A phenylalanine on a helix of the target, an acyl carrier protein from Actinomycetota, stands at one end of a hydrophobic strip bordered by acidic side chains. An 82-residue minibinder covers this strip with its second and third helices. Every structure and outcome described here is a computed prediction, and none has been measured in an assay.

Target sequence: MTPPTIDDIRRRIAAILDIPEERAASEVELGDLVADSFRLVEMAIQIQDDYDVMFGQQDVAQLRTVGDLAELVHSRLSP

Starting binder, the first incumbent: DEELFEELEEVLEEVEEEAEEKFSAEGKPPFSPFFRRQRRRYLRRFRRFRASGDKKKMRFLIDLAREVLKYDLRKMVKEANQ

The predicted pose of the binder on its target:
Amino acid sequence: MTPPTIDDIRRRIAAILDIPEERAASEVELGDLVADSFRLVEMAIQIQDDYDVMFGQQDVAQLRTVGDLAELVHSRLSP
Amino acid sequence: DEELFEELEEVLEEVEEEAEEKFSAEGKPPFSPFFRRQRRRYLRRFRRFRASGDKKKMRFLIDLAREVLKYDLRKMVKEANQ
């Protein structure tokens, strides 16, 4: 019953994108993981549902890497 | 929800116009088929959220469309200039 860690979230991102965890290192740009950017849209929607979090415009504008997304999710987890 | 739908359409149109300006000025082929396909995908997903009454997801989709499609456009412009 422990809260997910940033690394747990990173692994979930890789699972949703159906890629090996090794490809989803924190420094990797999200756009480099997919050929079709709409897959990122679908992943982001699923991540919000998985962790019961919401992102706004400013959050989305700041996201570049897998680590950025994992940290954002982690920071928004309900107590 | 009609206001959110119109906002999404404005975002999609805005990106397509920007793409046309950048590629028309450089004499490159238009990316109309790509952006038309993305328009369909965003609108289809929006309608699904609207049917379920999920206004938060509708708003999120609008925000994401702007950022993701701008990223696509920058990438396509960069590749076209190589």

Lys57 to Arg with Asp72 to His is predicted to be a large impairment. Binder residue 57 keeps its salt bridge to the target's Asp49 but leaves Ile45. His72 rests against the target's Ser37 without the aspartate's hydrogen bond, while binder Lys75 gains a bond to the target's Gly31 backbone. Either loss could be responsible.

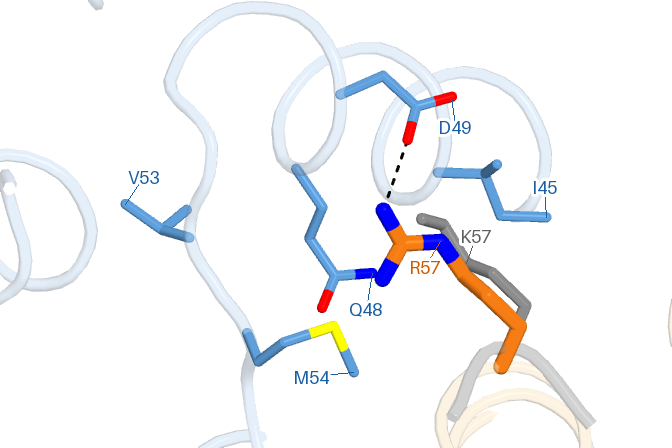
Lys57 to Arg near target Ile45 and Asp49, with the old side chain gray, the new one orange and target residues blue. Dashes in these pictures mark polar contacts in a single prediction; the description keeps to bonds found in a majority of the models.

Bearing Asp72 to Ile, the binder is expected to bind much less strongly. No reliable pose emerges, so there are no new contacts to read. Isoleucine cannot hydrogen-bond to the target's Ser37, and both replacements of Asp72 fit the idea that this bond matters.

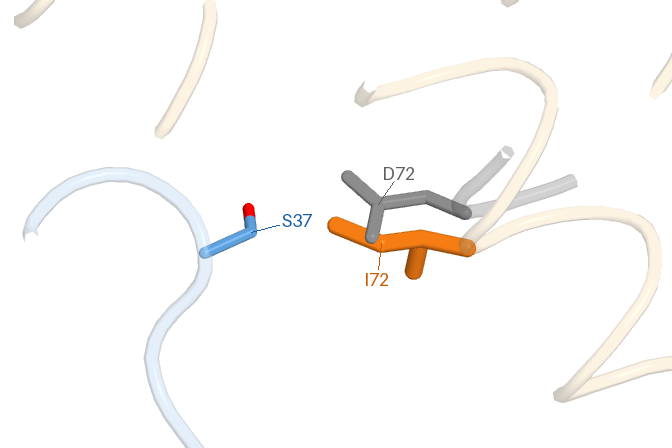
Asp72 to Ile beside target Ser37.

Lys75 to Leu reduces predicted engagement relative to the incumbent. The lysine only grazes the target's Gly31, and leucine makes no lasting contact. Elsewhere, binder Arg45 gains the target's Phe38 and binder Lys56 loses the target's Met54. These shifts offer no clear explanation.

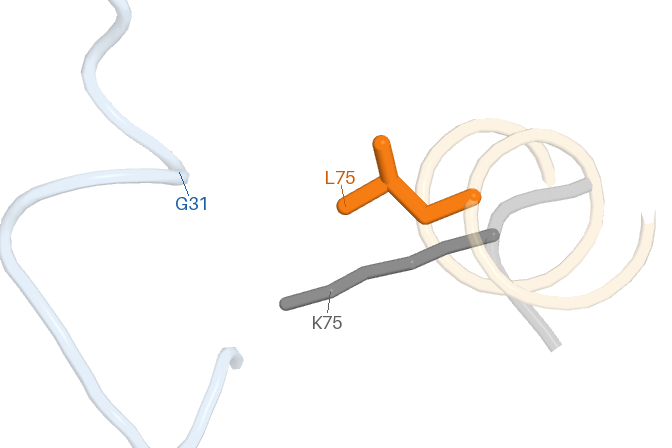
Lys75 to Leu beside target Gly31.

For Lys75 to Ala, the short verdict on predicted binding is much worse. The binder can no longer be placed with confidence. The faint contact with target Gly31 hardly explains this, though lysine's charge or length may contribute.

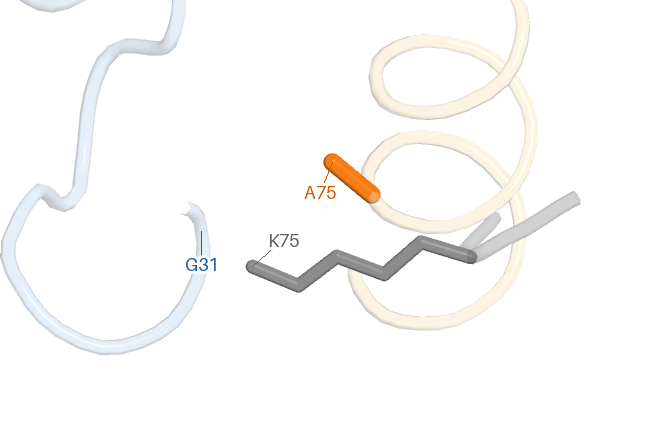
Lys75 to Ala, laid onto the incumbent's pose, beside target Gly31.

With Arg41 to Met and Leu61 to Glu, the modelled association seems to deteriorate sharply, leaving no dependable pose. Methionine cannot keep the salt bridge to target Asp36 made by Arg41, which also lies against target Phe38. Glu61 puts a charge where leucine brushed the target's hydrophobic Val41. Both changes are plausible liabilities.

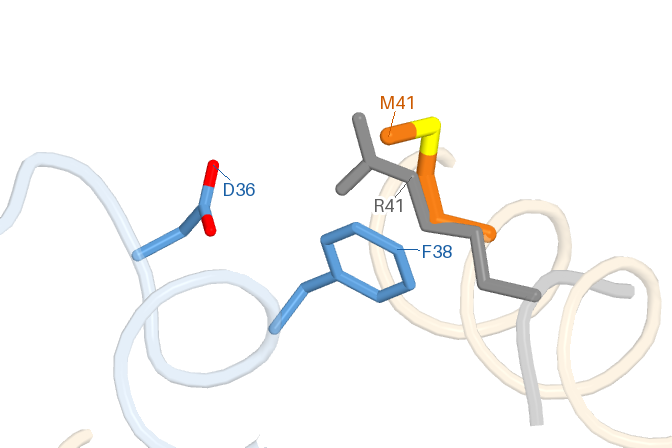
Arg41 to Met beside target Asp36 and Phe38.

Phe60 to Val with Leu64 to Ile is computed to be a probable wash. Phe60 spans the target's Ala44, Ile45, Gln48, Phe55 and Val60, whereas valine reaches only Gln48. Ile64 keeps the target's Val41 but loses its Val60. The contacts do not explain why so much packing can go at no apparent cost. The incumbent stays.

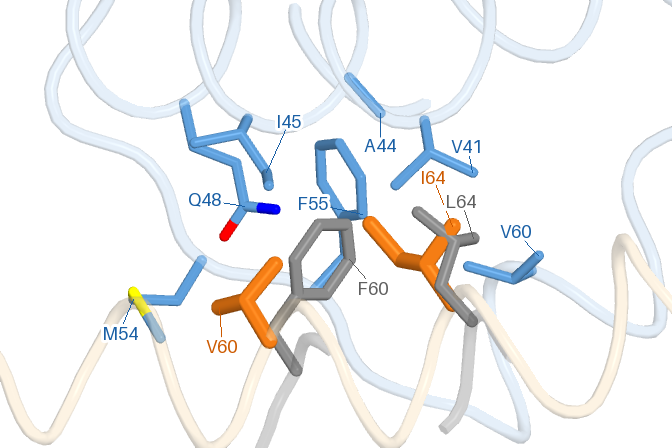
Phe60 to Val and Leu64 to Ile among target Val41, Ile45, Gln48 and Val60.

Carrying Tyr71 to Arg, the binder has about the same predicted strength, and the mutation is not kept. Packing against the target's Gly31 gives way to a hydrogen bond with its Leu63 backbone, perhaps an even trade.

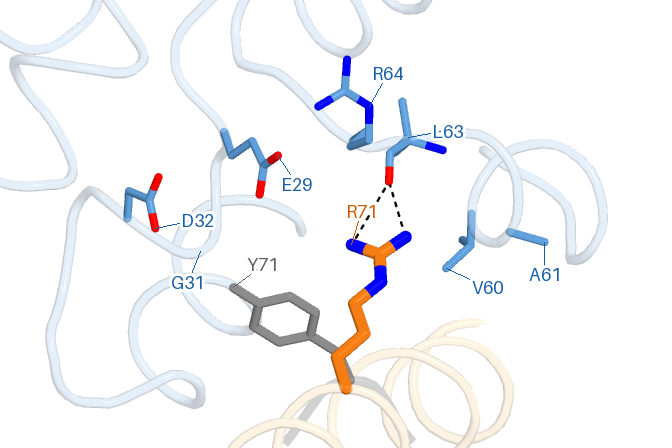
Tyr71 to Arg near target Gly31, Asp32 and Leu63.

The effect of Asp63 to His on modelled engagement is a large improvement. Aspartate only leans on the target's Gln57, while histidine hydrogen-bonds to it and also covers Gly56 and Val60. Binder Arg66 now bonds to that glutamine too, and binder Leu64 shifts from the target's Val60 to Ala44. A ring that can both pack and hydrogen-bond probably suits this partly polar patch, and shedding a negative charge may help against an acidic target. This variant becomes the incumbent.

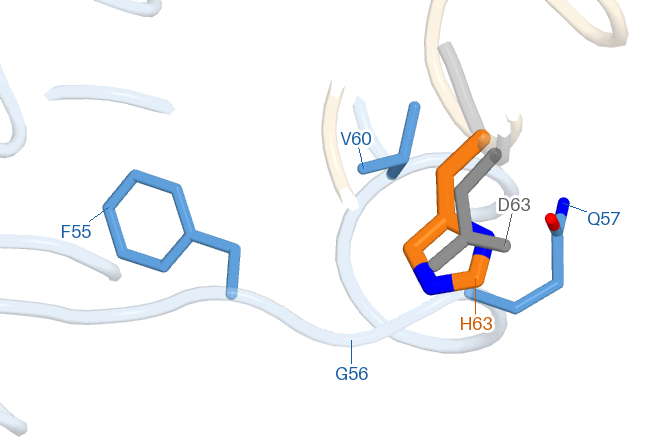
Asp63 to His beside target Gly56, Gln57 and Val60.

Arg66 to Asn with Glu67 to Leu is predicted to be, in a word, worse. Both positions lose their hydrogen bonds to the target's Gln57, although Leu67 still touches target Val60 and Ala61. Binder His63 and Leu64 also lose the target's Gly56 and Ala44, respectively. The thinner network around the glutamine is a plausible cause.

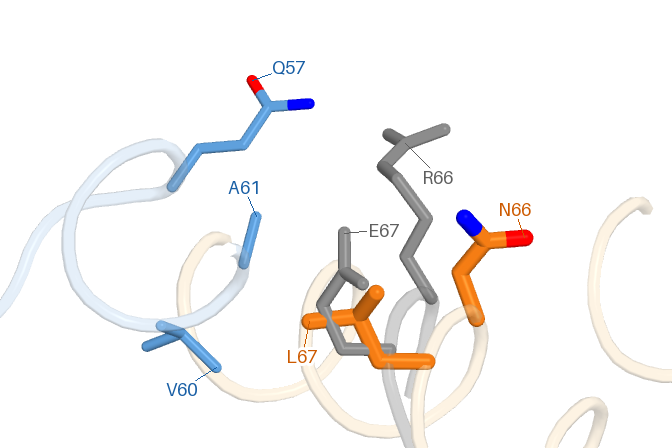
Arg66 to Asn and Glu67 to Leu near target Gln57, Val60 and Ala61.

With Lys57 to Ile and Tyr71 to Arg, the computed association appears to deteriorate greatly, and the pose becomes uncertain. Arg71 alone was tolerated in the starting design, so suspicion falls on Ile57, which cannot form lysine's salt bridge to the target's Asp49.

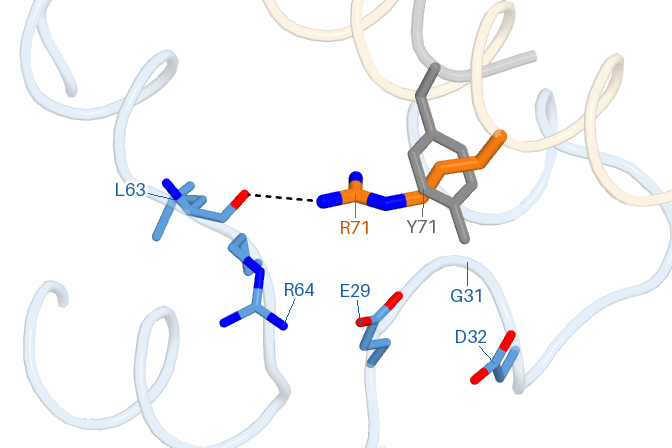
Tyr71 to Arg near target Glu29, Gly31 and Asp32.

Lys56 to Arg is a probable wash for predicted binding. Either side chain lies against the target's Met54, as one might expect of two long, positively charged residues. Lysine stays.

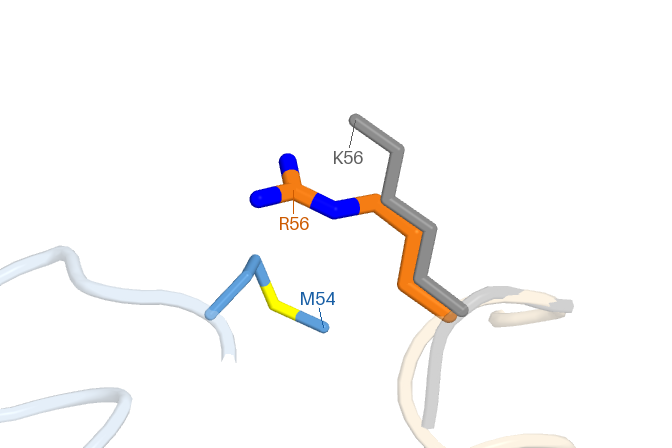
Lys56 to Arg beside target Met54.

Bearing Phe49 to Trp and Phe60 to Tyr, the binder is predicted to bind far less strongly, with no trustworthy pose. Both original rings touch the target's Ile45. Enlarging them may crowd that surface, or the tyrosine hydroxyl may lack a partner, but this variant cannot separate the two mutations.

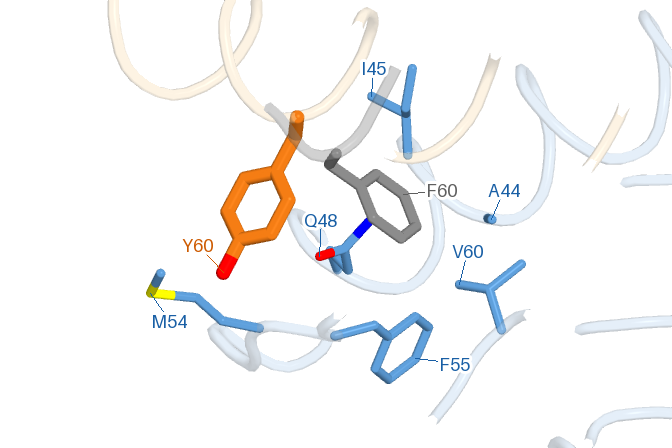
Phe60 to Tyr among target Ile45, Gln48 and Phe55.

Glu67 to Lys leaves modelled engagement comparable to the incumbent's and is not adopted. Binder residues 66 and 67 both stop bonding to the target's Gln57. Lysine instead bonds to the target backbone at Val60, Ala61 and Leu63, and binder Tyr71 gains a bond to target Asp32. The new bonds may compensate, an option that leucine at 67 lacked.

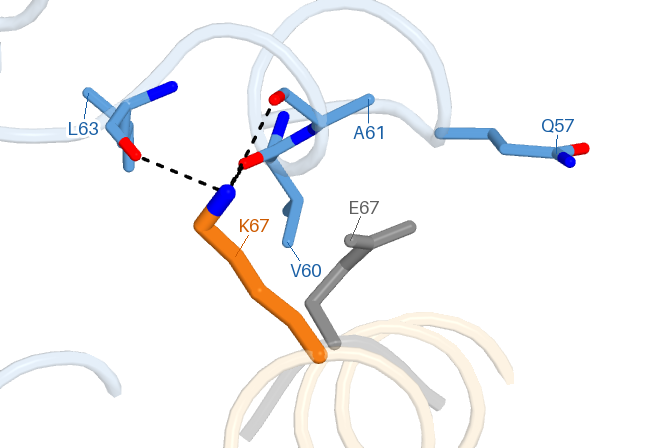
Glu67 to Lys near target Gln57, Val60, Ala61 and Leu63.

Summed up briefly, Arg41 to Tyr with Glu67 to Asp gives much worse predicted binding. Tyr41 keeps the target's Phe38 but loses the salt bridge to its Asp36, which accepts a hydrogen bond from binder Gln38 instead. The shorter Asp67 bonds to the target's Ala61 backbone in place of Gln57, and binder His63, Leu64 and Arg66 lose or exchange contacts. Both variants lacking Arg41 fare badly, which suggests its charge matters, although neither isolates it.

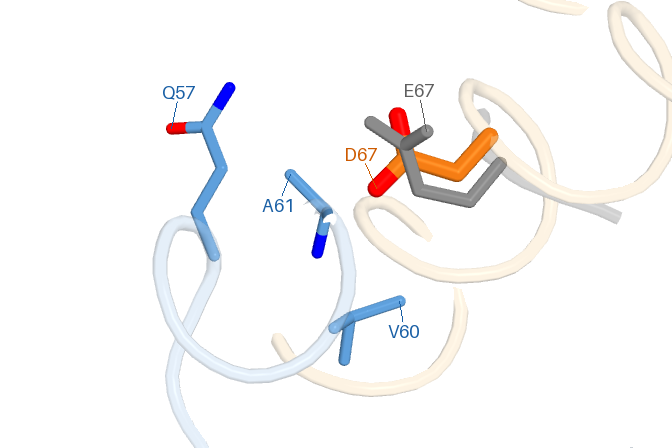
Glu67 to Asp near target Gln57, Val60 and Ala61.

With Phe34 to His, the predicted association seems to hold. Neither side chain makes a persistent contact with the target, which is probably why. The incumbent is unchanged.

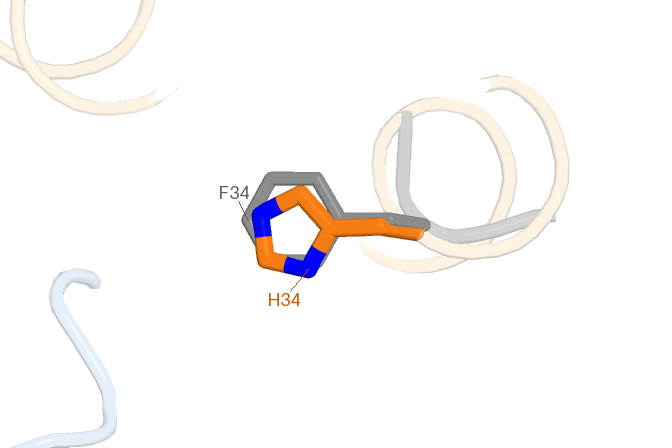
Phe34 to His, with no target residue near enough to draw.

Arg45 to Met with Phe60 to Leu is computed to be a probable improvement. Arg45, initially paired with the target's Glu42, only skims the surface in the incumbent, whereas methionine settles against target Phe38. Leu60 keeps the target's Ile45, Gln48 and Phe55 while releasing Ala44 and Val60. Binder Lys56 gains a salt bridge to the target's Asp52, a bond to its Val53 backbone and contact with its Gln48. The smaller leucine may let this end of the helix sit closer, but neither mutation can take sole credit. Both pass into the new incumbent.

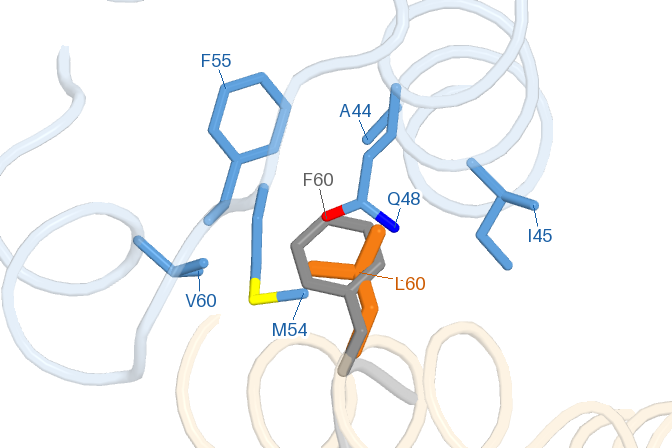
Phe60 to Leu among target Ile45, Gln48 and Phe55.

Carrying Ser24 to Gly and Lys56 to Arg, the binder is expected to bind about as strongly. Binder position 24, on the first helix, has no stable target contact either way. Arg56 loses the target's Gln48 but preserves the links to Asp52, Val53 and Met54, so either positive residue seems to serve. Neither mutation is kept.

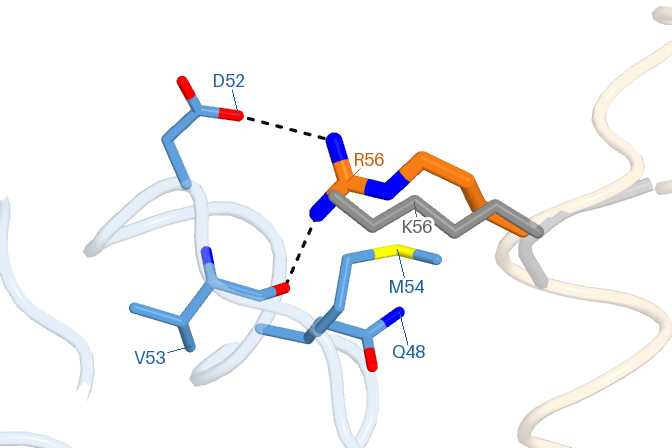
Lys56 to Arg near target Gln48, Asp52, Val53 and Met54.

On this incumbent, Glu67 to Lys has little effect on predicted engagement. Lysine gives up the target's Gln57 for backbone bonds to Ala61 and Leu63 while still resting on Val60 and Ala61, and binder Tyr71 adds a bond to the target's Gly31 backbone. The exchange again looks balanced, and glutamate stays.

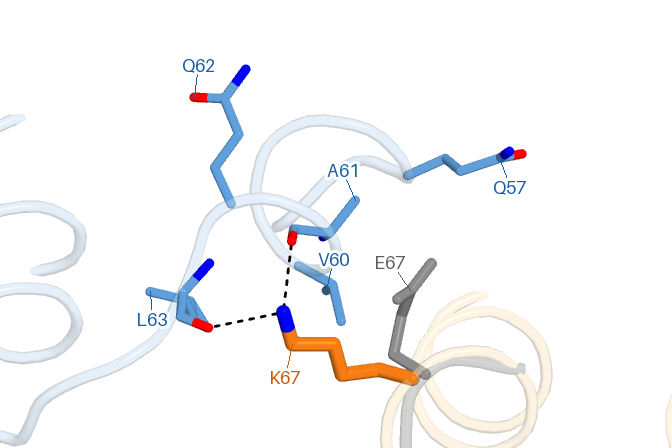
Glu67 to Lys near target Gln57, Val60, Ala61 and Leu63.

The best design overall carries Arg45 to Met, Phe60 to Leu and Asp63 to His. It is predicted to bind far better than the start, through a confidently modelled interface.

Final sequence: DEELFEELEEVLEEVEEEAEEKFSAEGKPPFSPFFRRQRRRYLRMFRRFRASGDKKKMRLLIHLAREVLKYDLRKMVKEANQ

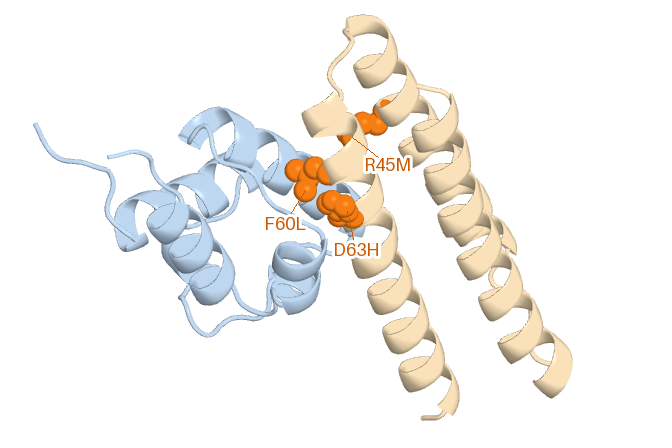
The whole final complex, with the target pale blue, the binder pale orange and the side chains that differ from the start as orange spheres.

The predictions favor a binder with a hydrophobic center and polar edges. The binder's Tyr42, Met45, Phe49, Leu60, Leu64 and Val68 cover the target's Phe38, Val41 and Ile45. Moderate size appears sufficient here: Met45 with Leu60 is favored as a pair, while enlarging the rings at 49 and 60 together is disfavored. Around this center, long positive side chains at binder positions 41, 56 and 57 meet the target's Asp36, Asp52 and Asp49, respectively.

The clearest single preference is histidine over aspartate at binder position 63, facing the target's Gln57. The predictions also favor keeping the binder's Asp72 opposite target Ser37, its Lys75, and long polar side chains at 66 and 67. Binder positions 34, 56, 67 and 71 each tolerate some change. The changes to avoid are those that remove a salt bridge or hydrogen bond at the edge without supplying a comparable one.